The DUF2969 domain-containing protein from Weissella posed a mixed chemical problem. Its site offered a strand edge with backbone groups available for hydrogen bonding, hydrophobic side chains between that strand and a helix, and several acidic residues around them. An 85-residue minibinder met this surface mainly with its first strand and first helix.

Target sequence: MAARKNKAIDVEINDLGHQVSEVKINKNVLGQIDESASPIKVQMGANRKQMVHTFDEGVEVLIAEYNLHH

Starting binder: SNLYLNFKAKKYTARTLILMQLTVMHFLRRARDPEDKRGLRNNLREVLSKIEDYFKKNGFKEDDPLDRRLLRVKKEIKEYLEKNQ

Computed backbone of the complex, before any changes:
Amino acid sequence: MAARKNKAIDVEINDLGHQVSEVKINKNVLGQIDESASPIKVQMGANRKQMVHTFDEGVEVLIAEYNLHH
Amino acid sequence: SNLYLNFKAKKYTARTLILMQLTVMHFLRRARDPEDKRGLRNNLREVLSKIEDYFKKNGFKEDDPLDRRLLRVKKEIKEYLEKNQ
Repeated sequence: MAARKNKAIDVEINDLGHQVSEVKINKNVLGQIDESASPIKVQMGANRKQMVHTFDEGVEVLIAEYNLHH
Repeated sequence: SNLYLNFKAKKYTARTLILMQLTVMHFLRRARDPEDKRGLRNNLREVLSKIEDYFKKNGFKEDDPLDRRLLRVKKEIKEYLEKNQ
């Protein structure tokens, strides 16, 4: 259609139930935020997890993963 | 470049809408290009519209912590857009 002038990033956010949220960017799963855990667990792939105190912190940790690779 | 977040969710629950706002704010705080900032502010307007649709469809449940949080998010978006036109 038009020349490349906009950079759209596809962001899919899913409520998986049981207090778990999942974020995908450009079809790649970044990870999950598990609010059922105390403290809250951020899972980033099979080998990385980080515990945080708030949902907001969890979101920051998870989305920062995307920025580190771009 | 003109950055824009194309949001998708199977369901637009209070939790997904809160997460969308936090995601946009993450990128906004780091954006330096005025065109990227403008695109991300448009994303906030989109999220605001979805929050309004959520409350129109579902009502506001005062005893639901997620609904209370989502109402605060709505106010935060409005304040941000007012200050950053």

All structures and effects on binding below were a model's predictions, presumably reasonable but never measured. Each mutant was built on, and compared with, the best design so far, and only improvements were carried forward.

## Mutant 1: R29N

The R29N variant was predicted to bind about as strongly as the starting design. On the binder's first helix, R29 had formed a salt bridge with target E60, whereas the shorter, neutral asparagine found no lasting partner. That bridge appeared dispensable, perhaps because binder R30 also paired with target E60.

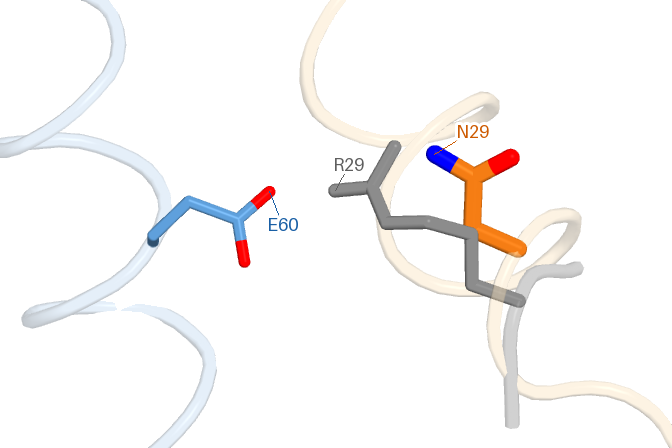
R29N beside target E60, with the old side chain gray, the new one orange and target residues blue. In every panel, a dashed line is a polar contact in that particular model; the text goes by what most predictions agree on, which may be fewer bonds.

## Mutant 2: L5I

As for L5I, the modelled binder ended up binding about as well as before. Leucine on the binder's strand had rested against target I9 and V11. Isoleucine, equally hydrophobic but branched nearer the backbone, retained only V11, at no evident cost.

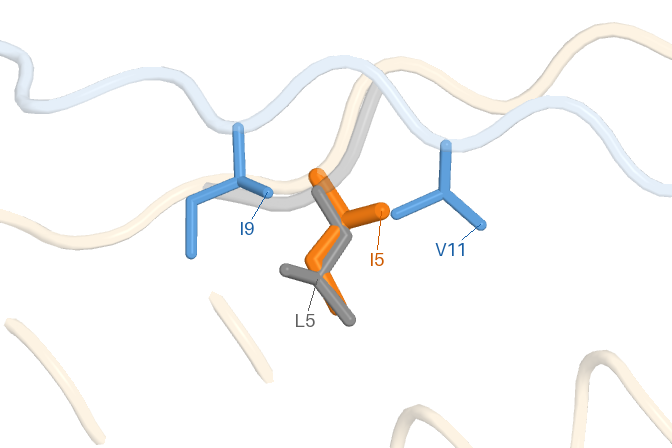
L5I with target I9 and V11.

## Mutant 3: M20S

When the binder carried M20S, its predicted affinity fell. Methionine had reached from the first helix to target I13, which serine only grazed. A short, polar side chain probably left this hydrophobic spot poorly covered.

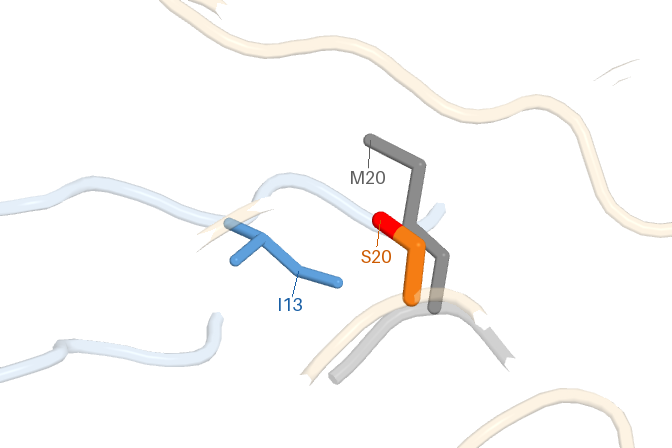
M20S with target I13.

## Mutant 4: K10Q+H26Y

In this binder, K10Q+H26Y did not appreciably alter computed binding. Binder loop position 10 lost its backbone hydrogen bond to target N14. On the helix, tyrosine preserved histidine's packing against target E60 and I63 and its hydrogen bond to N67, but lost the hydrogen bond to E60 and contact with A64. A new salt bridge between binder D36 and target K7 may have compensated.

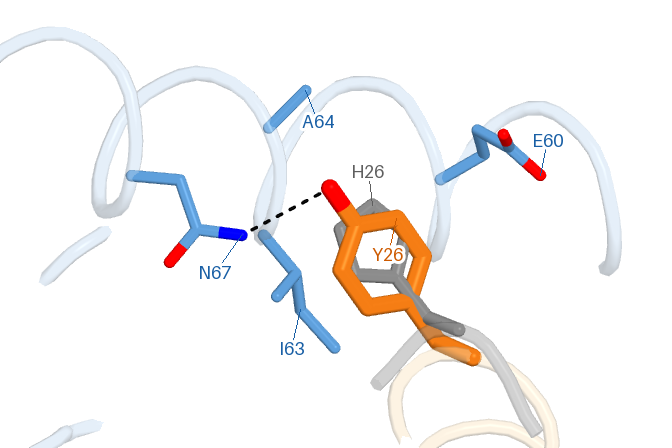
H26Y with target E60, I63, A64 and N67.

## Mutant 5: T16W

With T16W, the predicted affinity fell. Tryptophan on the first helix kept threonine's contacts with target I13 and D15, added N14 and hydrogen-bonded to S21. However, binder F7 lost target I13, and binder K10 lost its hydrogen bond to target N14. The bulky ring may have gained its contacts at its neighbors' expense.

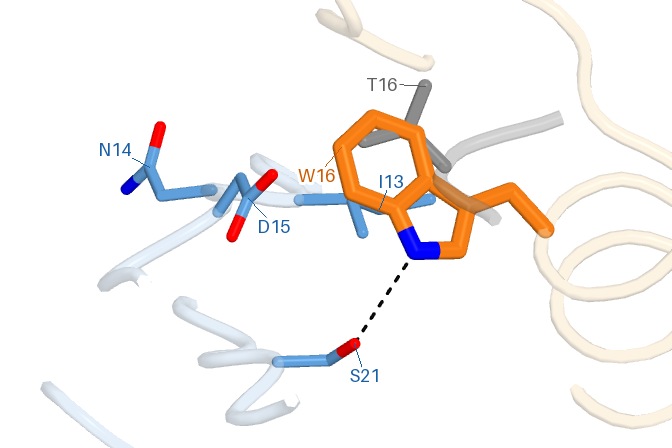
T16W with target I13, N14, D15 and S21.

## Mutant 6: L22A

The expected effect of L22A was stronger binding. Leucine on the first helix had lain against target F55, D56 and V59, while alanine touched only V59. Lost contacts alone could not explain a gain, but a smaller side chain may have let the two helices sit together more comfortably. L22A was carried forward.

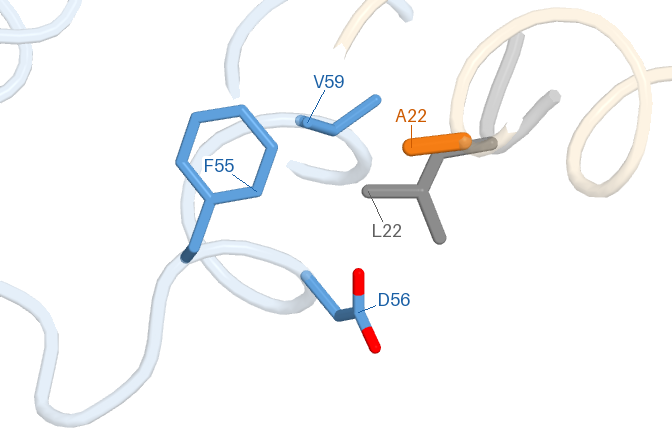
L22A with target F55, D56 and V59.

## Mutant 7: R15I

The R15I variant was predicted to bind less strongly than the L22A design. Arginine on the first helix had contacted target D15 and Q19 and formed a salt bridge with E35. Isoleucine touched target D15 and F55 but offered no charge, probably a poor exchange in this acidic corner.

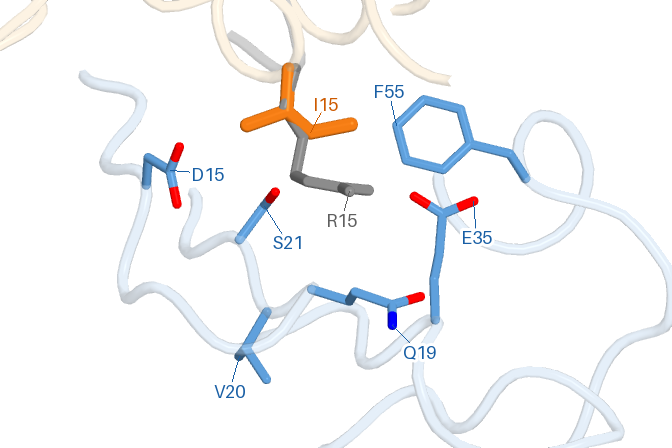
R15I with target D15, Q19, E35 and F55.

## Mutant 8: M20R+H26Q

As for M20R+H26Q, predicted binding ended up much the same. Arginine maintained methionine's contact with target I13, plausibly through the hydrocarbon stretch that serine had lacked. Further along the helix, glutamine lay against target V59, E60 and I63 without histidine's hydrogen bonds to E60 and N67.

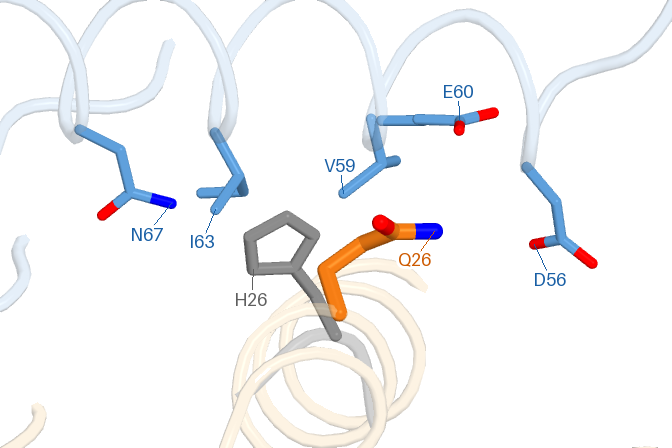
H26Q with target V59, E60, I63 and N67.

## Mutant 9: A31V

When the binder carried A31V, its computed affinity held steady. Neither alanine nor valine at this loop position made a persistent contact with the target, so the added hydrophobic surface presumably had nothing to cover.

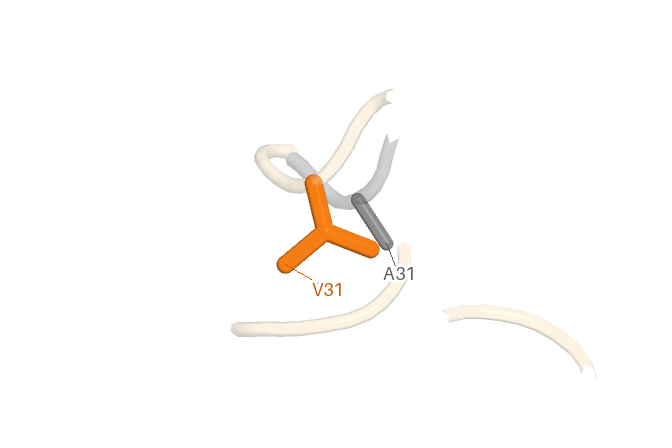
A31V, with no target residue near enough to draw.

## Mutant 10: F7L+L19G

In this binder, F7L+L19G boosted predicted binding. On the strand, leucine kept phenylalanine's contact with target V11 but lost I13. On the helix, binder L19 had packed against target I13, V23 and F55, whereas glycine merely brushed I13 and F55. Binder T23 newly reached target V11, suggesting that less bulk allowed the helix to settle differently. Neither edit could be credited alone, and both joined L22A in the best design so far.

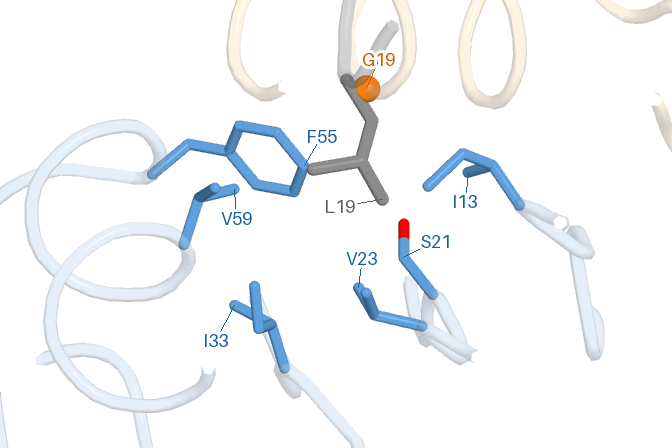
L19G with target I13, V23, F55 and V59.

## Mutant 11: H26A

With H26A, the modelled affinity rose. Histidine had hydrogen-bonded to target E60 and leaned on E60 and I63, while alanine kept only I63. Nearby, binder F27 gained contact with target Y66, and binder R30 with target I63. A snugger fit between the helices may have outweighed the lost hydrogen bond. H26A was carried forward.

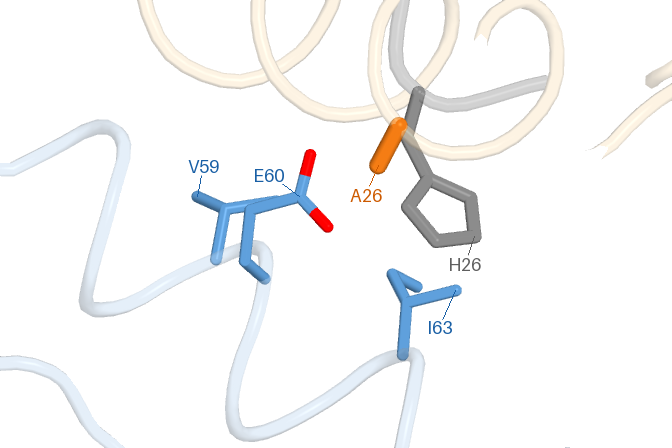
H26A with target V59, E60 and I63.

## Mutant 12: K10Y

K10Y was expected to make binding neither stronger nor weaker. Tyrosine lost lysine's packing against target N14, but the binder loop's backbone hydrogen bond to that residue survived. Such bonds do not require a particular side chain, provided the backbone stays in place.

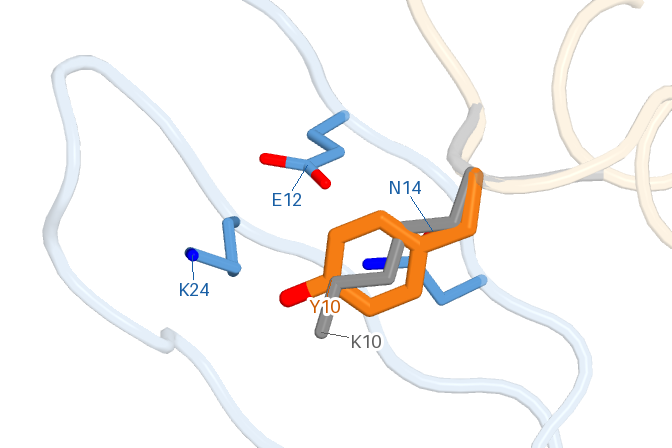
K10Y with target E12, N14 and K24.

## Mutant 13: K10F

The K10F variant was predicted to bind about as strongly as the best design so far. Like lysine, phenylalanine met target N14 through both packing and a backbone hydrogen bond. A positive charge seemed unnecessary at this loop position.

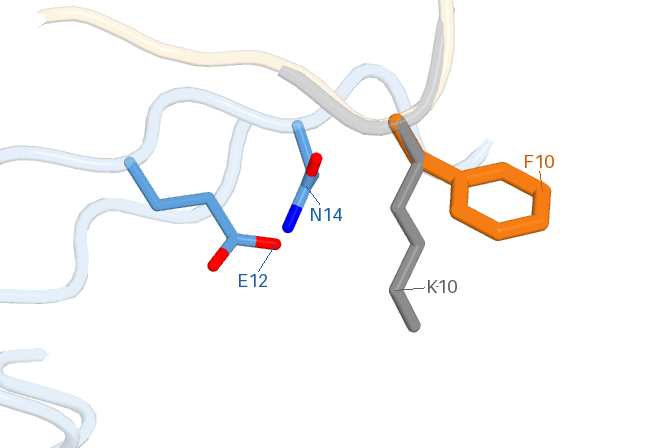
K10F with target E12 and N14.

## Mutant 14: L3Y

As for L3Y, the modelled binder ended up binding about as well as before. Leucine had rested on target K7 and I9, while tyrosine only skimmed A8. Binder N2 and Y4 also lost their backbone hydrogen bonds to target K7, although Y4 gained packing against target I9. This end of the strand pairing apparently tolerated some loosening.

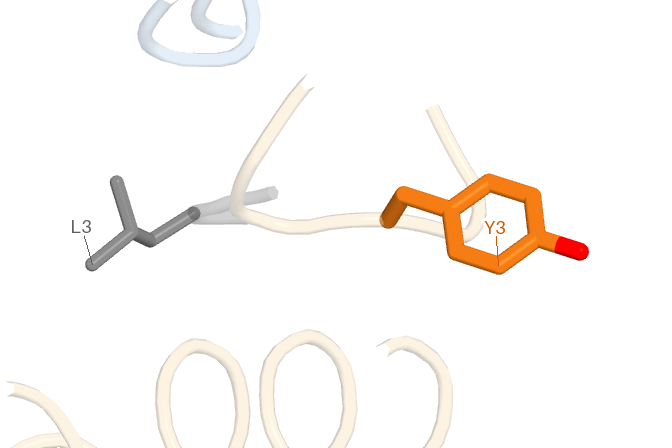
L3Y, with the old binder overlaid on the new pose and no target residue near enough to draw.

## Mutant 15: M20F+A26R

When the binder carried M20F+A26R, its predicted affinity fell. Phenylalanine added target V11 to methionine's contact with I13, and arginine added target A64 to alanine's contact with I63. Meanwhile, binder L7 lost target V11, and binder T13 and R15 lost their respective hydrogen bond and packing with target D15. Extra bulk may have shifted the helix, though neither edit could be blamed separately.

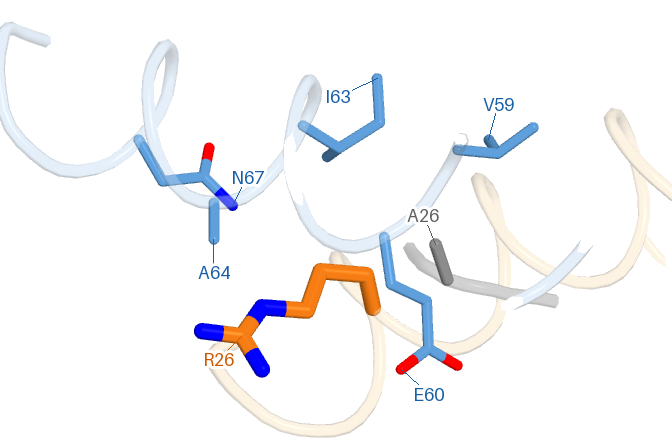
A26R with target E60, I63 and A64.

## Mutant 16: S1D

In this binder, S1D left computed binding essentially unaltered. The terminal serine had scarcely reached target K5, and aspartate lay against target K7. Despite the opposite charges no salt bridge appeared, perhaps because chain ends tend to be mobile and well hydrated.

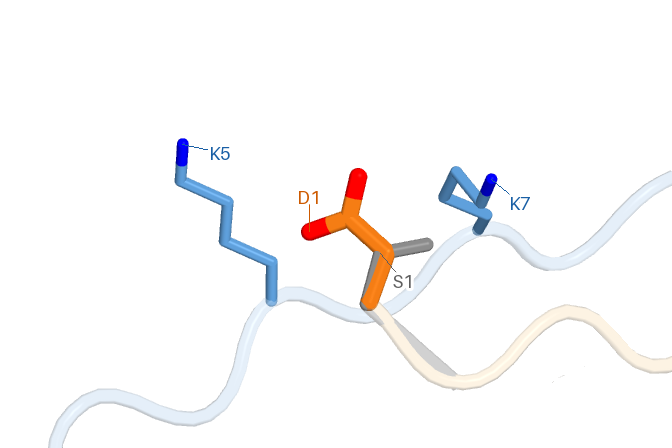
S1D with target K5 and K7.

## Mutant 17: N2Y

With N2Y, the predicted affinity stayed about where it was. Just ahead of the binder's strand, tyrosine preserved the backbone hydrogen bond with target K7 and added packing against target N6. Covering a polar loop residue probably offered little hydrophobic reward.

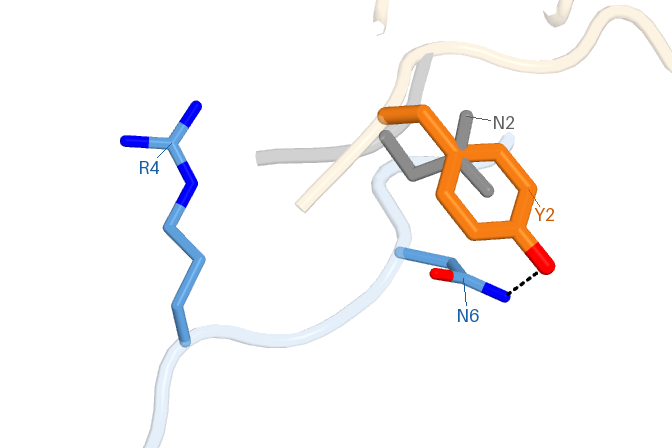
N2Y with target R4 and N6.

## Mutant 18: F27W

The expected effect of F27W was neither stronger nor weaker binding. Phenylalanine on the first helix already sat among target I9, I25, I63 and Y66. Tryptophan kept these partners and added V11, so this hydrophobic cluster appeared to accept either aromatic side chain.

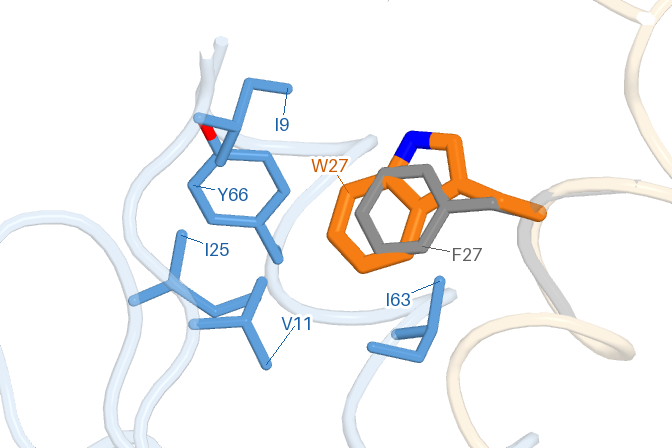
F27W with target I9, V11, I25, I63 and Y66.

## Mutant 19: N6S

The N6S variant was predicted to bind about as strongly as the best design so far. Serine lost asparagine's hydrogen bond to target D10 but still touched it, and the backbone bonds to target I9 and V11 remained. At this strand position, the backbone probably mattered more than the side chain.

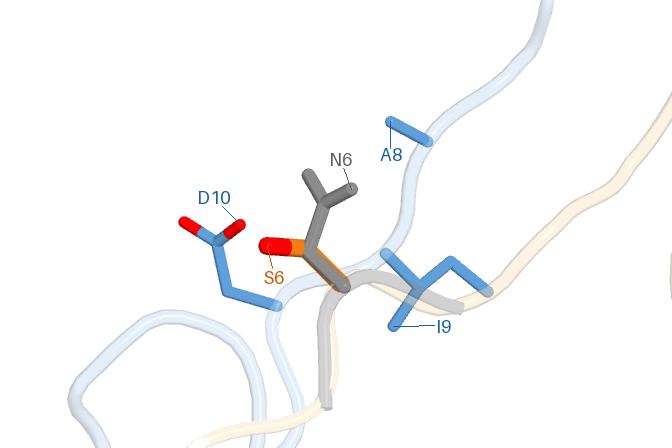
N6S with target A8, I9 and D10.

## What the target wanted from a binder

The best design overall carried F7L+L19G+L22A+H26A. It was predicted to bind far better than the starting design, and its interface was modelled with confidence.

Final binder: SNLYLNLKAKKYTARTLIGMQATVMAFLRRARDPEDKRGLRNNLREVLSKIEDYFKKNGFKEDDPLDRRLLRVKKEIKEYLEKNQ

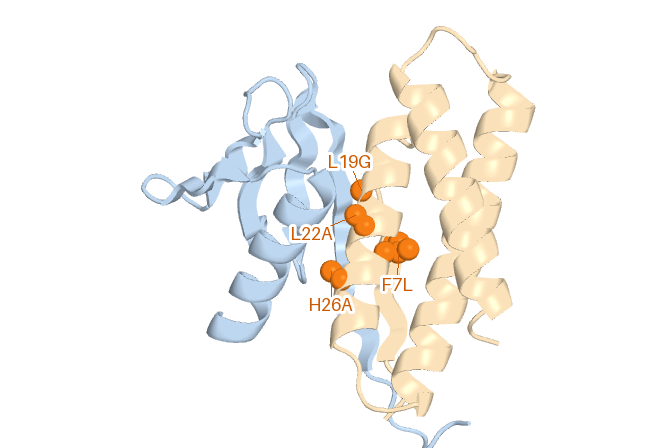
The final complex, with the target pale blue, the binder pale orange and side chains that differed from the start as orange spheres.

The predictions favored a binder strand whose backbone, at positions 4, 6 and 8, paired along target K7 to I13, with hydrophobic side chains at binder positions 5 and 7 facing target V11. On the binder's helix, they favored small residues: alanine at 22 and 26, and glycine at 19, which was tested only together with leucine at 7.

Around those small residues, the preferred binder kept a long side chain at 20 to cover target I13, an aromatic one at 27 for the hydrophobic cluster, and arginines at 15 and 30 opposite target E35 and E60. Binder positions 1, 2, 3, 6, 10, 29 and 31 tolerated the edits tried. The changes to avoid, by these predictions, were isoleucine in place of the charge at 15, serine at 20, tryptophan at 16, and added bulk at 20 and 26 together. The fit of the whole helix seemed to count for more than extra contacts from any one side chain.